Student: The target is a lipocalin-like protein from Flavobacterium, and the site is a stretch of its beta sheet with the neighbouring loops.

The target sequence is: MKKLRFLTFIVLLFASCNSNENPPIAEPLTFEPSLLLKTWTYDTVLLQGNLYLYDHNPDCFKDYFTYRNNEGQMYQYDEIYFTNTYCSGNQSILTWEPAGDHINFYFGTVIVDEYKVISLTEKLFTFAIDRDIDNDGKKEHLIITAIPYDIFNSSKIKDKKNQKLKTFPVKLNF

The starting minibinder, 72 residues long, is: MKEKELLVQFNVIYPKDVSEEILENFKKKQEEKGEDMKEFFKGEDIEYKLKEKPSENPDYSILRLDVWRILN

Predicted starting complex, target first:
């Protein structure tokens, strides 16, 4: 009886060690990844049927993120979130990989995030995430819409006015 | 006397145990950002400096790029 418990414990340890994944996965993609290869900014957040404007620091650049394809290996990704007090941004540099209807994000070999792609066009990127945005231990389901952003050009891409929408009270940063 | 104004700051927060290769890639990305800021603010006297700084979380460090306008 007691010796069988040791054997069971050992078997569980072996099962834990067999979790190696092979990226990229050969699953059919539901979106065209080349459409991601630009700089985006956040536009809106949908939470529980309520549509909010994303809350950028108006005295700085917009919060933005960029997908790149470097040298045919892991794809490069960077995102930046500016504080609300002055123009200081916190940047994450990751790699990304499309898989099925998701985008996986890695730091080194560790998966650190995933987006579910809902829609992707040249001008609109809509995705879903689950986040504990109010620190209550429960993850909220958020639907985020992003639009192309040209940080270095006088041309404005985000030109729509929806003055009736409230701003979303939480940064989406990692 | 040189006076300067901080225009923008970019922070990369990273685990202290990252490989030297990963850290050099982060430094390269920050230097590229600095050169991009010179182009964005062309017509102004722009300087940038990259520093390593401690994070509030002791397992992490910060690679901070400060971008200044030089006032004279």
């Amino acid at each position: 009886m007691k010796k069988l418990r040791f054997l069971t414990f050992i078997v569980l340890l072996f099962a834990s060690c067999n979790s190696n994944e092979n990226p990229p996965i050969a699953e059919p993609l539901t979106f065209e990844p080349s459409l991601l290869l630009k700089t985006w900014t956040y536009d809106t957040v949908l939470l529980q049927g309520n549509l909010y404007l994303y809350d950028h620091n108006p005295d700085c650049f917009k919060d933005y993120f960029t997908y790149r394809n470097n040298e045919g290996q892991m794809y490069q990704y960077d995102e930046i979130y500016f504080t609300n007090t002055y123009c200081s941004g916190n940047q994450s540099i990751l790699t990304w990989e499309p898989a099925g209807d998701h985008i996986n994000f890695y730091f080194g070999t560790v998966i650190v995030d995933e987006y579910k792609v809902i829609s992707l066009t040249e001008k609109l990127f809509t995705f879903a995430i689950d986040r504990d945005i109010d620190n209550d231990g429960k993850k909220e389901h958020l639907i985020i819409t992003a639009i192309p952003y040209d940080i270095f050009n006088s041309s404005k891409i985000k030109d729509k006015k929806n003055q009736k929408l409230k701003t979303f009270p939480v940064k989406l940063n990692f | 006397m040189k006076e300067k104004e901080l225009l923008v700051q970019f922070n990369v927060i990273y685990p202290k145990d990252v490989s030297e290769e990963i850290l050099e890639n982060f430094k390269k990305k920050q230097e590229e950002k600095g050169e991009d800021m010179k182009e964005f603010f062309k017509g102004e006297d722009i300087e940038y400096k990259l520093k390593e700084k401690p994070s509030e979380n002791p397992d992490y460090s910060i690679l901070r790029l400060d971008v200044w306008r030089i006032l004279n």

How do they meet?

Tutor: All structures and effects on binding here are a prediction model's plausible guesses, not measurements. The binder's first strand pairs with the target backbone at Cys87, Gly89 and Gln91. Its first helix lies across target Ile93 and Phe107 in the sheet and reaches Phe61, Ile151 and Phe152 in the loops.

Student: The first round is I13L. Binder Ile13, on the first strand, only grazes target Asn90 and Gln91. What happens?

Tutor: The variant ranks lower, so the starting design remains the running best. It cannot be placed reliably on the target. The sparse original contacts don't explain that, though beta-branched isoleucine may support the strand better than leucine.

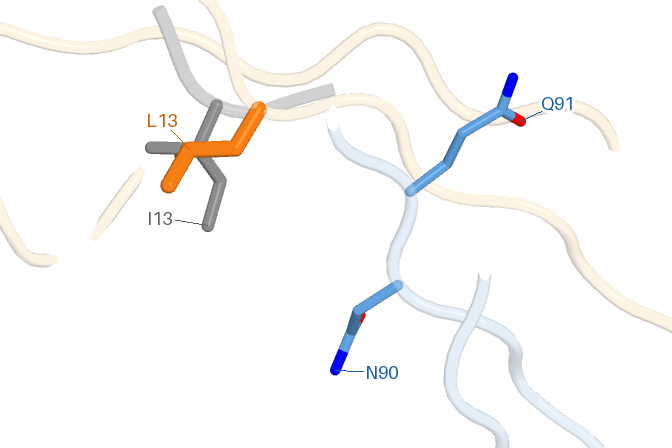
I13L beside target Asn90 and Gln91, with the old side chain gray, the new one orange and target residues blue. In every panel, a dashed line is a polar contact in that particular model; the discussion ignores those that don't recur across predictions.

Student: Next door, binder Val12 rests against target Gln91 and Ile93. What does V12I do?

Tutor: Predicted affinity increases, and this becomes the running best. Ile12 touches the same residues, while binder Phe26 loses contact with target Phe107. The extra carbon probably fills the space more fully while preserving the branching that suits a strand.

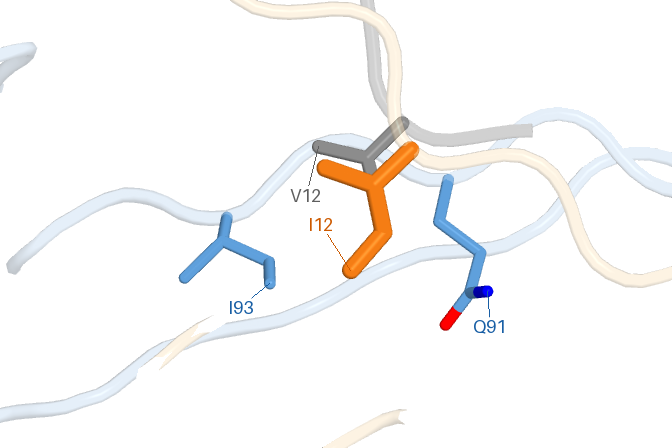
V12I with target Gln91 and Ile93.

Student: On the first helix, binder Asp36 lies against target Phe152. How does D36L fare?

Tutor: It ranks lower and is dropped. Leu36 still meets Phe152, so the contacts offer no clear reason. A hydrophobic side chain is not automatically better beside an aromatic ring.

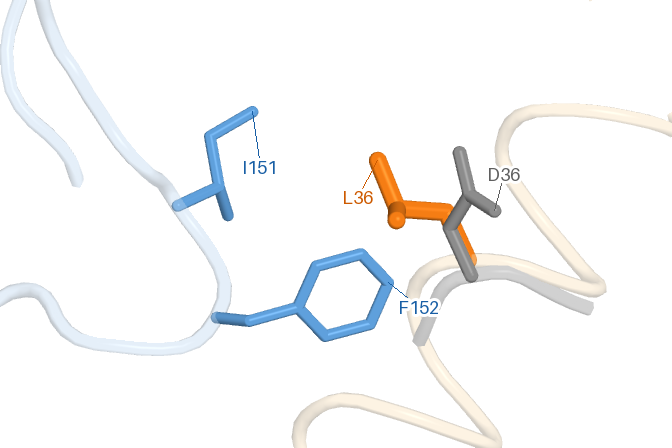
D36L with target Ile151 and Phe152.

Student: Binder Asn11 pairs its backbone with target Gly89 and Gln91, and also hydrogen bonds to Ser88, Asn90 and the Gly89 backbone. What about N11Q?

Tutor: That substitution is expected to reduce affinity, so Asn11 stays. Gln11 keeps the backbone pairing and the bond to Asn90, but loses the bond to Ser88 and the additional one to Gly89. Its longer side chain probably carries the amide too far out for that network.

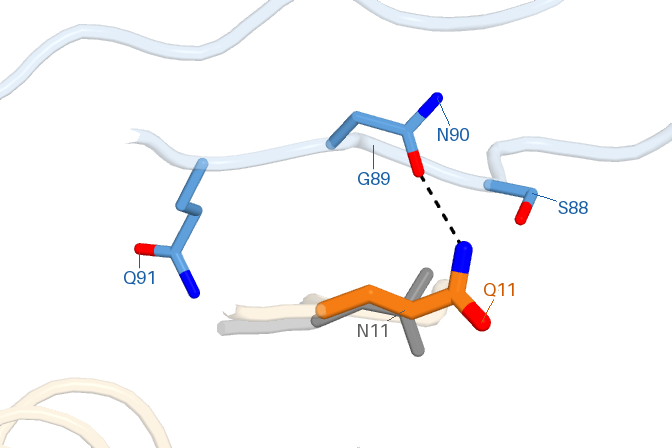
N11Q with target Ser88, Gly89, Asn90 and Gln91.

Student: Now L7F and I12S come together. Binder Leu7, on the first strand, just brushes target Cys87, while Ile12 sits against target Gln91 and Ile93. What is the result?

Tutor: Predicted affinity decreases sharply, and neither is kept. No dependable binding arrangement emerges. Small, polar serine plausibly gives up the hydrophobic contact with Ile93, but its effect can't be separated from that of Phe7.

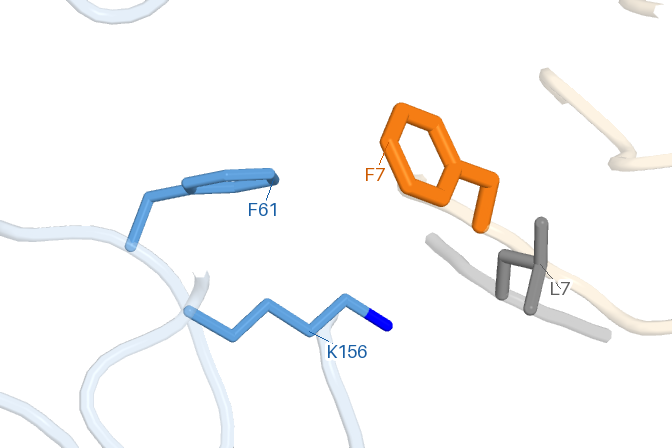
L7F with target Phe61 and Lys156.

Student: In the running best, Lys33 on the binder helix hydrogen bonds to target Gln91. What comes of K33I?

Tutor: It ranks about the same, and Lys33 is retained. Ile33 loses the hydrogen bond and hardly reaches Gln91, which suggests that the lysine's bond contributes little.

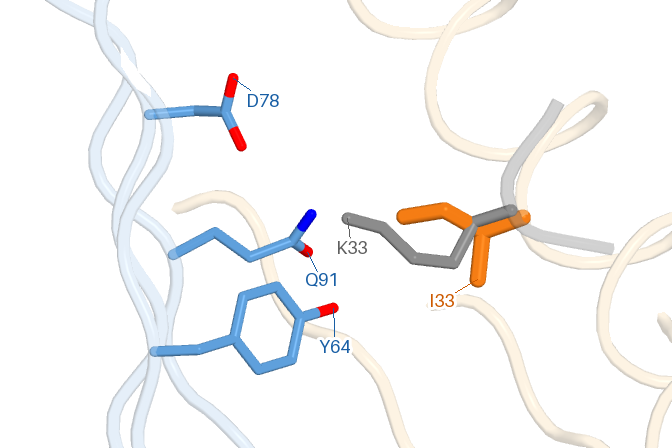
K33I with target Tyr64, Asp78 and Gln91.

Student: Binder Gln9 pairs its backbone with target Cys87 and Gly89, and both touches and hydrogen bonds to Ser88. Does Q9N change anything?

Tutor: Predicted affinity is essentially unchanged, and Gln9 stays. Asn9 makes the same contacts, so this position seems to accept either length of amide.

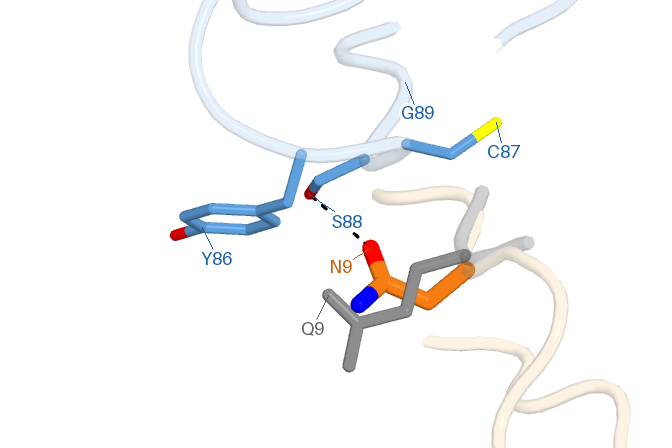
Q9N with target Tyr86, Cys87, Ser88 and Gly89.

Student: The next round combines L7N and N11D. Binder Leu7 skims target Cys87, and Asn11 has its hydrogen bonds to target Ser88 through Gln91. How does the pair do?

Tutor: It ranks far lower and is discarded, with no trustworthy placement on the target. Aspartate's side chain cannot donate hydrogen bonds as asparagine's does, and it brings a charge, so it may break the network. Asn7 could also weaken the strand, and this round doesn't distinguish the two.

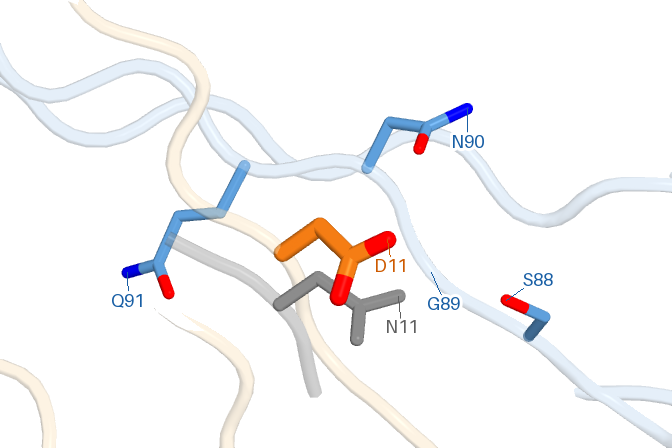
N11D with target Ser88, Gly89, Asn90 and Gln91.

Student: Back at binder Gln9, which lies along target Cys87, Ser88 and Gly89, what does Q9F do?

Tutor: Predicted affinity decreases, so the running best stands. The binder is modelled in a different position, with Phe9 touching target Ile93 and pairing with its backbone. Both amides bond to Ser88, which a phenyl ring cannot do, so the ring may favor a more hydrophobic neighbour at the cost of the original strand pairing.

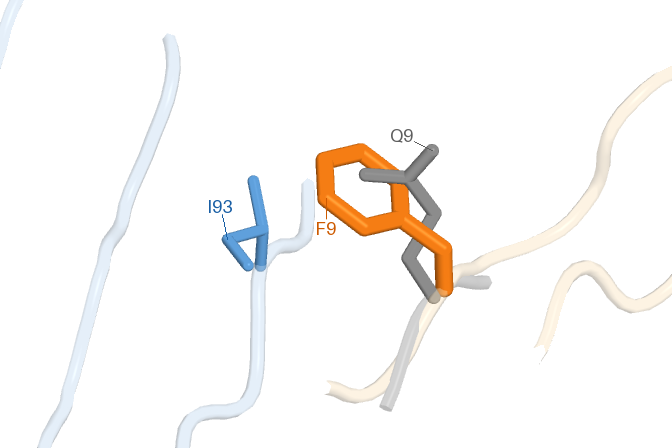
Q9F with target Ile93, the old binder laid onto the new pose.

Student: Phe26 on the binder helix leans on target Ile93. And F26W?

Tutor: It ranks lower and isn't carried forward. Trp26 still meets Ile93, and binder Phe10 gains contact with target Phe61. However, binder Lys29 comes off Ile93 and binder Gln30 loses its hydrogen bond to target Gln91. The larger ring may nudge the adjoining turn of helix out of place.

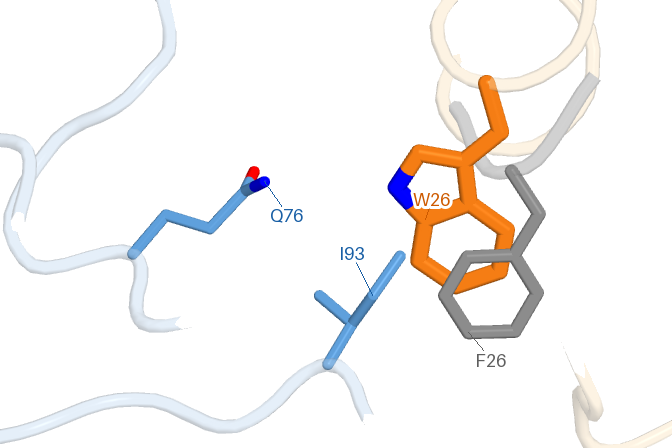
F26W with target Gln76 and Ile93.

Student: What about L7M, at the binder leucine that makes only glancing contact with target Cys87?

Tutor: The ranking hardly moves, and Leu7 remains. Met7 is just as marginal a contact for Cys87. The position appears peripheral, although tolerating methionine doesn't show that phenylalanine or asparagine is harmless there.

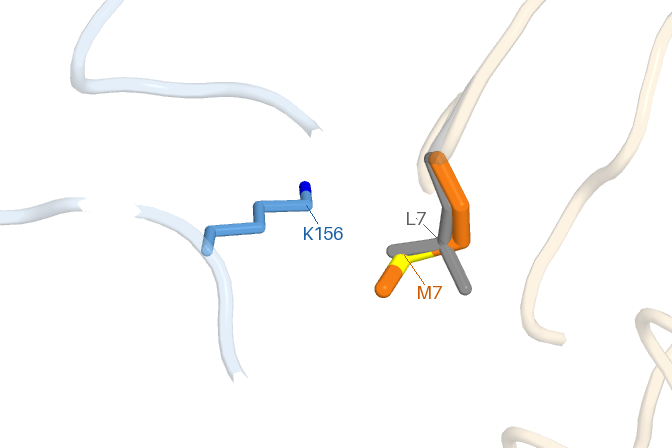
L7M with target Lys156.

Student: Lys29 on the binder helix hydrogen bonds to target Gln76, touches Ile93 and sits near Arg68, another positive charge. How does K29H turn out?

Tutor: It is expected to enhance affinity greatly, and it becomes the running best. His29 nestles against target Asp78 and Ile93 and hydrogen bonds to Gln91, while binder Phe26 regains target Phe107. A compact, mostly neutral ring probably relieves the repulsion from Arg68 while fitting this partly polar patch.

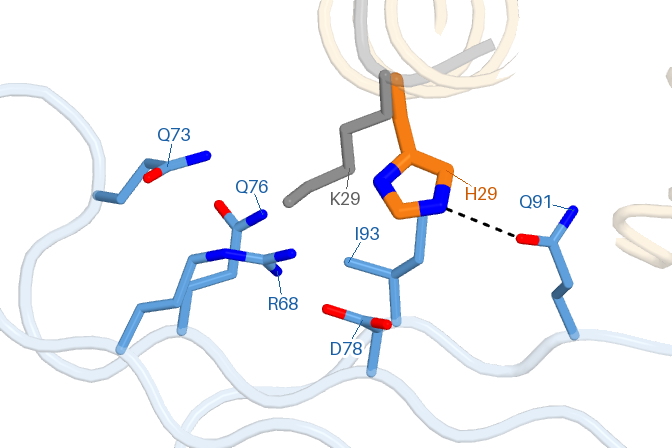
K29H with target Arg68, Gln73, Gln76, Asp78, Gln91 and Ile93.

Student: Then come K33N and F40I, both on that helix. Binder Lys33 now hydrogen bonds to target Tyr64, and Phe40 lies among target Phe61, Ile151 and Phe152. What follows?

Tutor: The pair ranks higher, and both join the running best. Asn33 bonds to target Gln91, and Ile40 keeps the same hydrophobic partners. Binder Asn25 gains a hydrogen bond to target Gln76 and binder Phe41 reaches target Phe61, while binder Phe10 leaves target Phe82. Smaller side chains may let the helix settle better, but neither substitution can be credited alone.

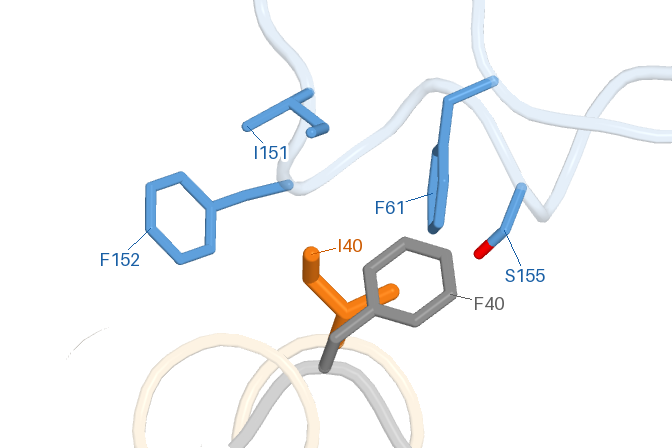
F40I with target Phe61, Ile151, Phe152 and Ser155.

Student: What about Q30M with I40Y? Binder Gln30 hydrogen bonds to target Gln91, and Ile40 occupies that patch of Phe61, Ile151 and Phe152.

Tutor: Predicted affinity decreases steeply, and both are rejected. The binder sits differently, with Tyr40 against target Val112 and Met30 lacking any consistent partner. The lost hydrogen bond, a poor fit of tyrosine's hydroxyl in the hydrophobic patch, or both could be responsible.

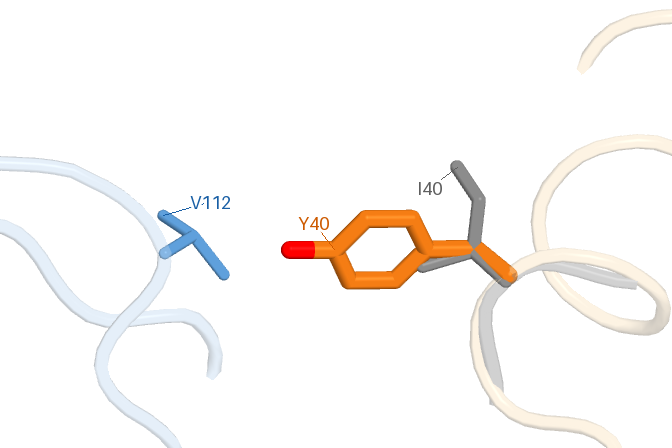
I40Y with target Val112, the old binder laid onto the new pose.

Student: Another round joins F26W and H29R. Binder Phe26 contacts target Ile93 and Phe107, while His29 touches target Asp78 and Ile93 and bonds to Gln91. Where does it rank?

Tutor: It ranks lower, leaving the running best unchanged. Trp26 keeps both partners. Arg29 touches Ile93 and forms a salt bridge with Asp78, but lacks the Gln91 bond and returns positive charge to the vicinity of Arg68. Binder Ile12 also loses target Ile93, and binder Val18 loses target Phe107. Bulk and repulsion may both contribute, in line with the earlier rounds at these positions.

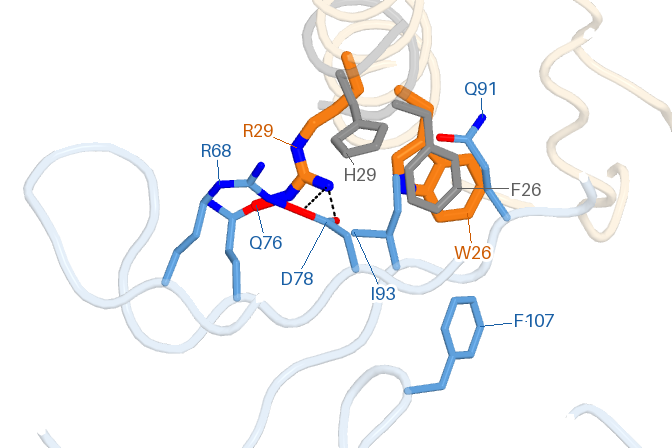
H29R and F26W with target Arg68, Gln76, Asp78, Gln91, Ile93 and Phe107.

Student: Which design is best overall?

Tutor: The one carrying V12I, K29H, K33N and F40I. It ranks far higher than the start, and its interface is predicted with confidence.

Its sequence is: MKEKELLVQFNIIYPKDVSEEILENFKKHQEENGEDMKEIFKGEDIEYKLKEKPSENPDYSILRLDVWRILN

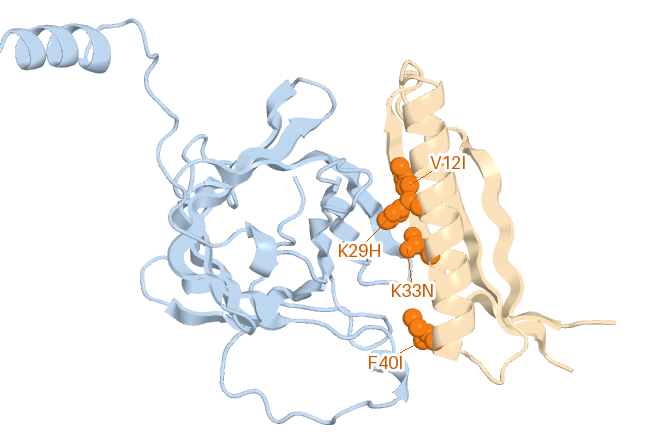
The final complex, with the target pale blue, the binder pale orange and the side chains that differ from the start as orange spheres.

Student: So what does this target want from a binder?

Tutor: The predictions favor a strand paired along target Cys87 to Gln91. On that binder strand they favor an amide at position 9, asparagine in particular at 11, and isoleucine at 12 and 13. Binder Val8 and Phe10 add hydrophobic contact with target Phe61 and Ile80, and binder Pro15 and Val18 cover target Phe107, though none of these is varied.

On the binder helix, they favor phenylalanine at 26 over target Ile93 and Phe107 and, most clearly, histidine at 29 beside target Asp78 and Gln91. Binder Gln30 and Asn33 also bond to Gln91, and hydrophobic Ile40 meets target Phe61, Ile151 and Phe152, though the evidence for those choices comes from paired substitutions.

They disfavor phenylalanine at binder position 9, a longer amide at 11, leucine at 13 or 36, tryptophan at 26 and, apparently, positive charge at 29 near target Arg68. Aspartate at 11, serine at 12, methionine at 30 and tyrosine at 40 are also suspect, but each is seen only alongside another substitution.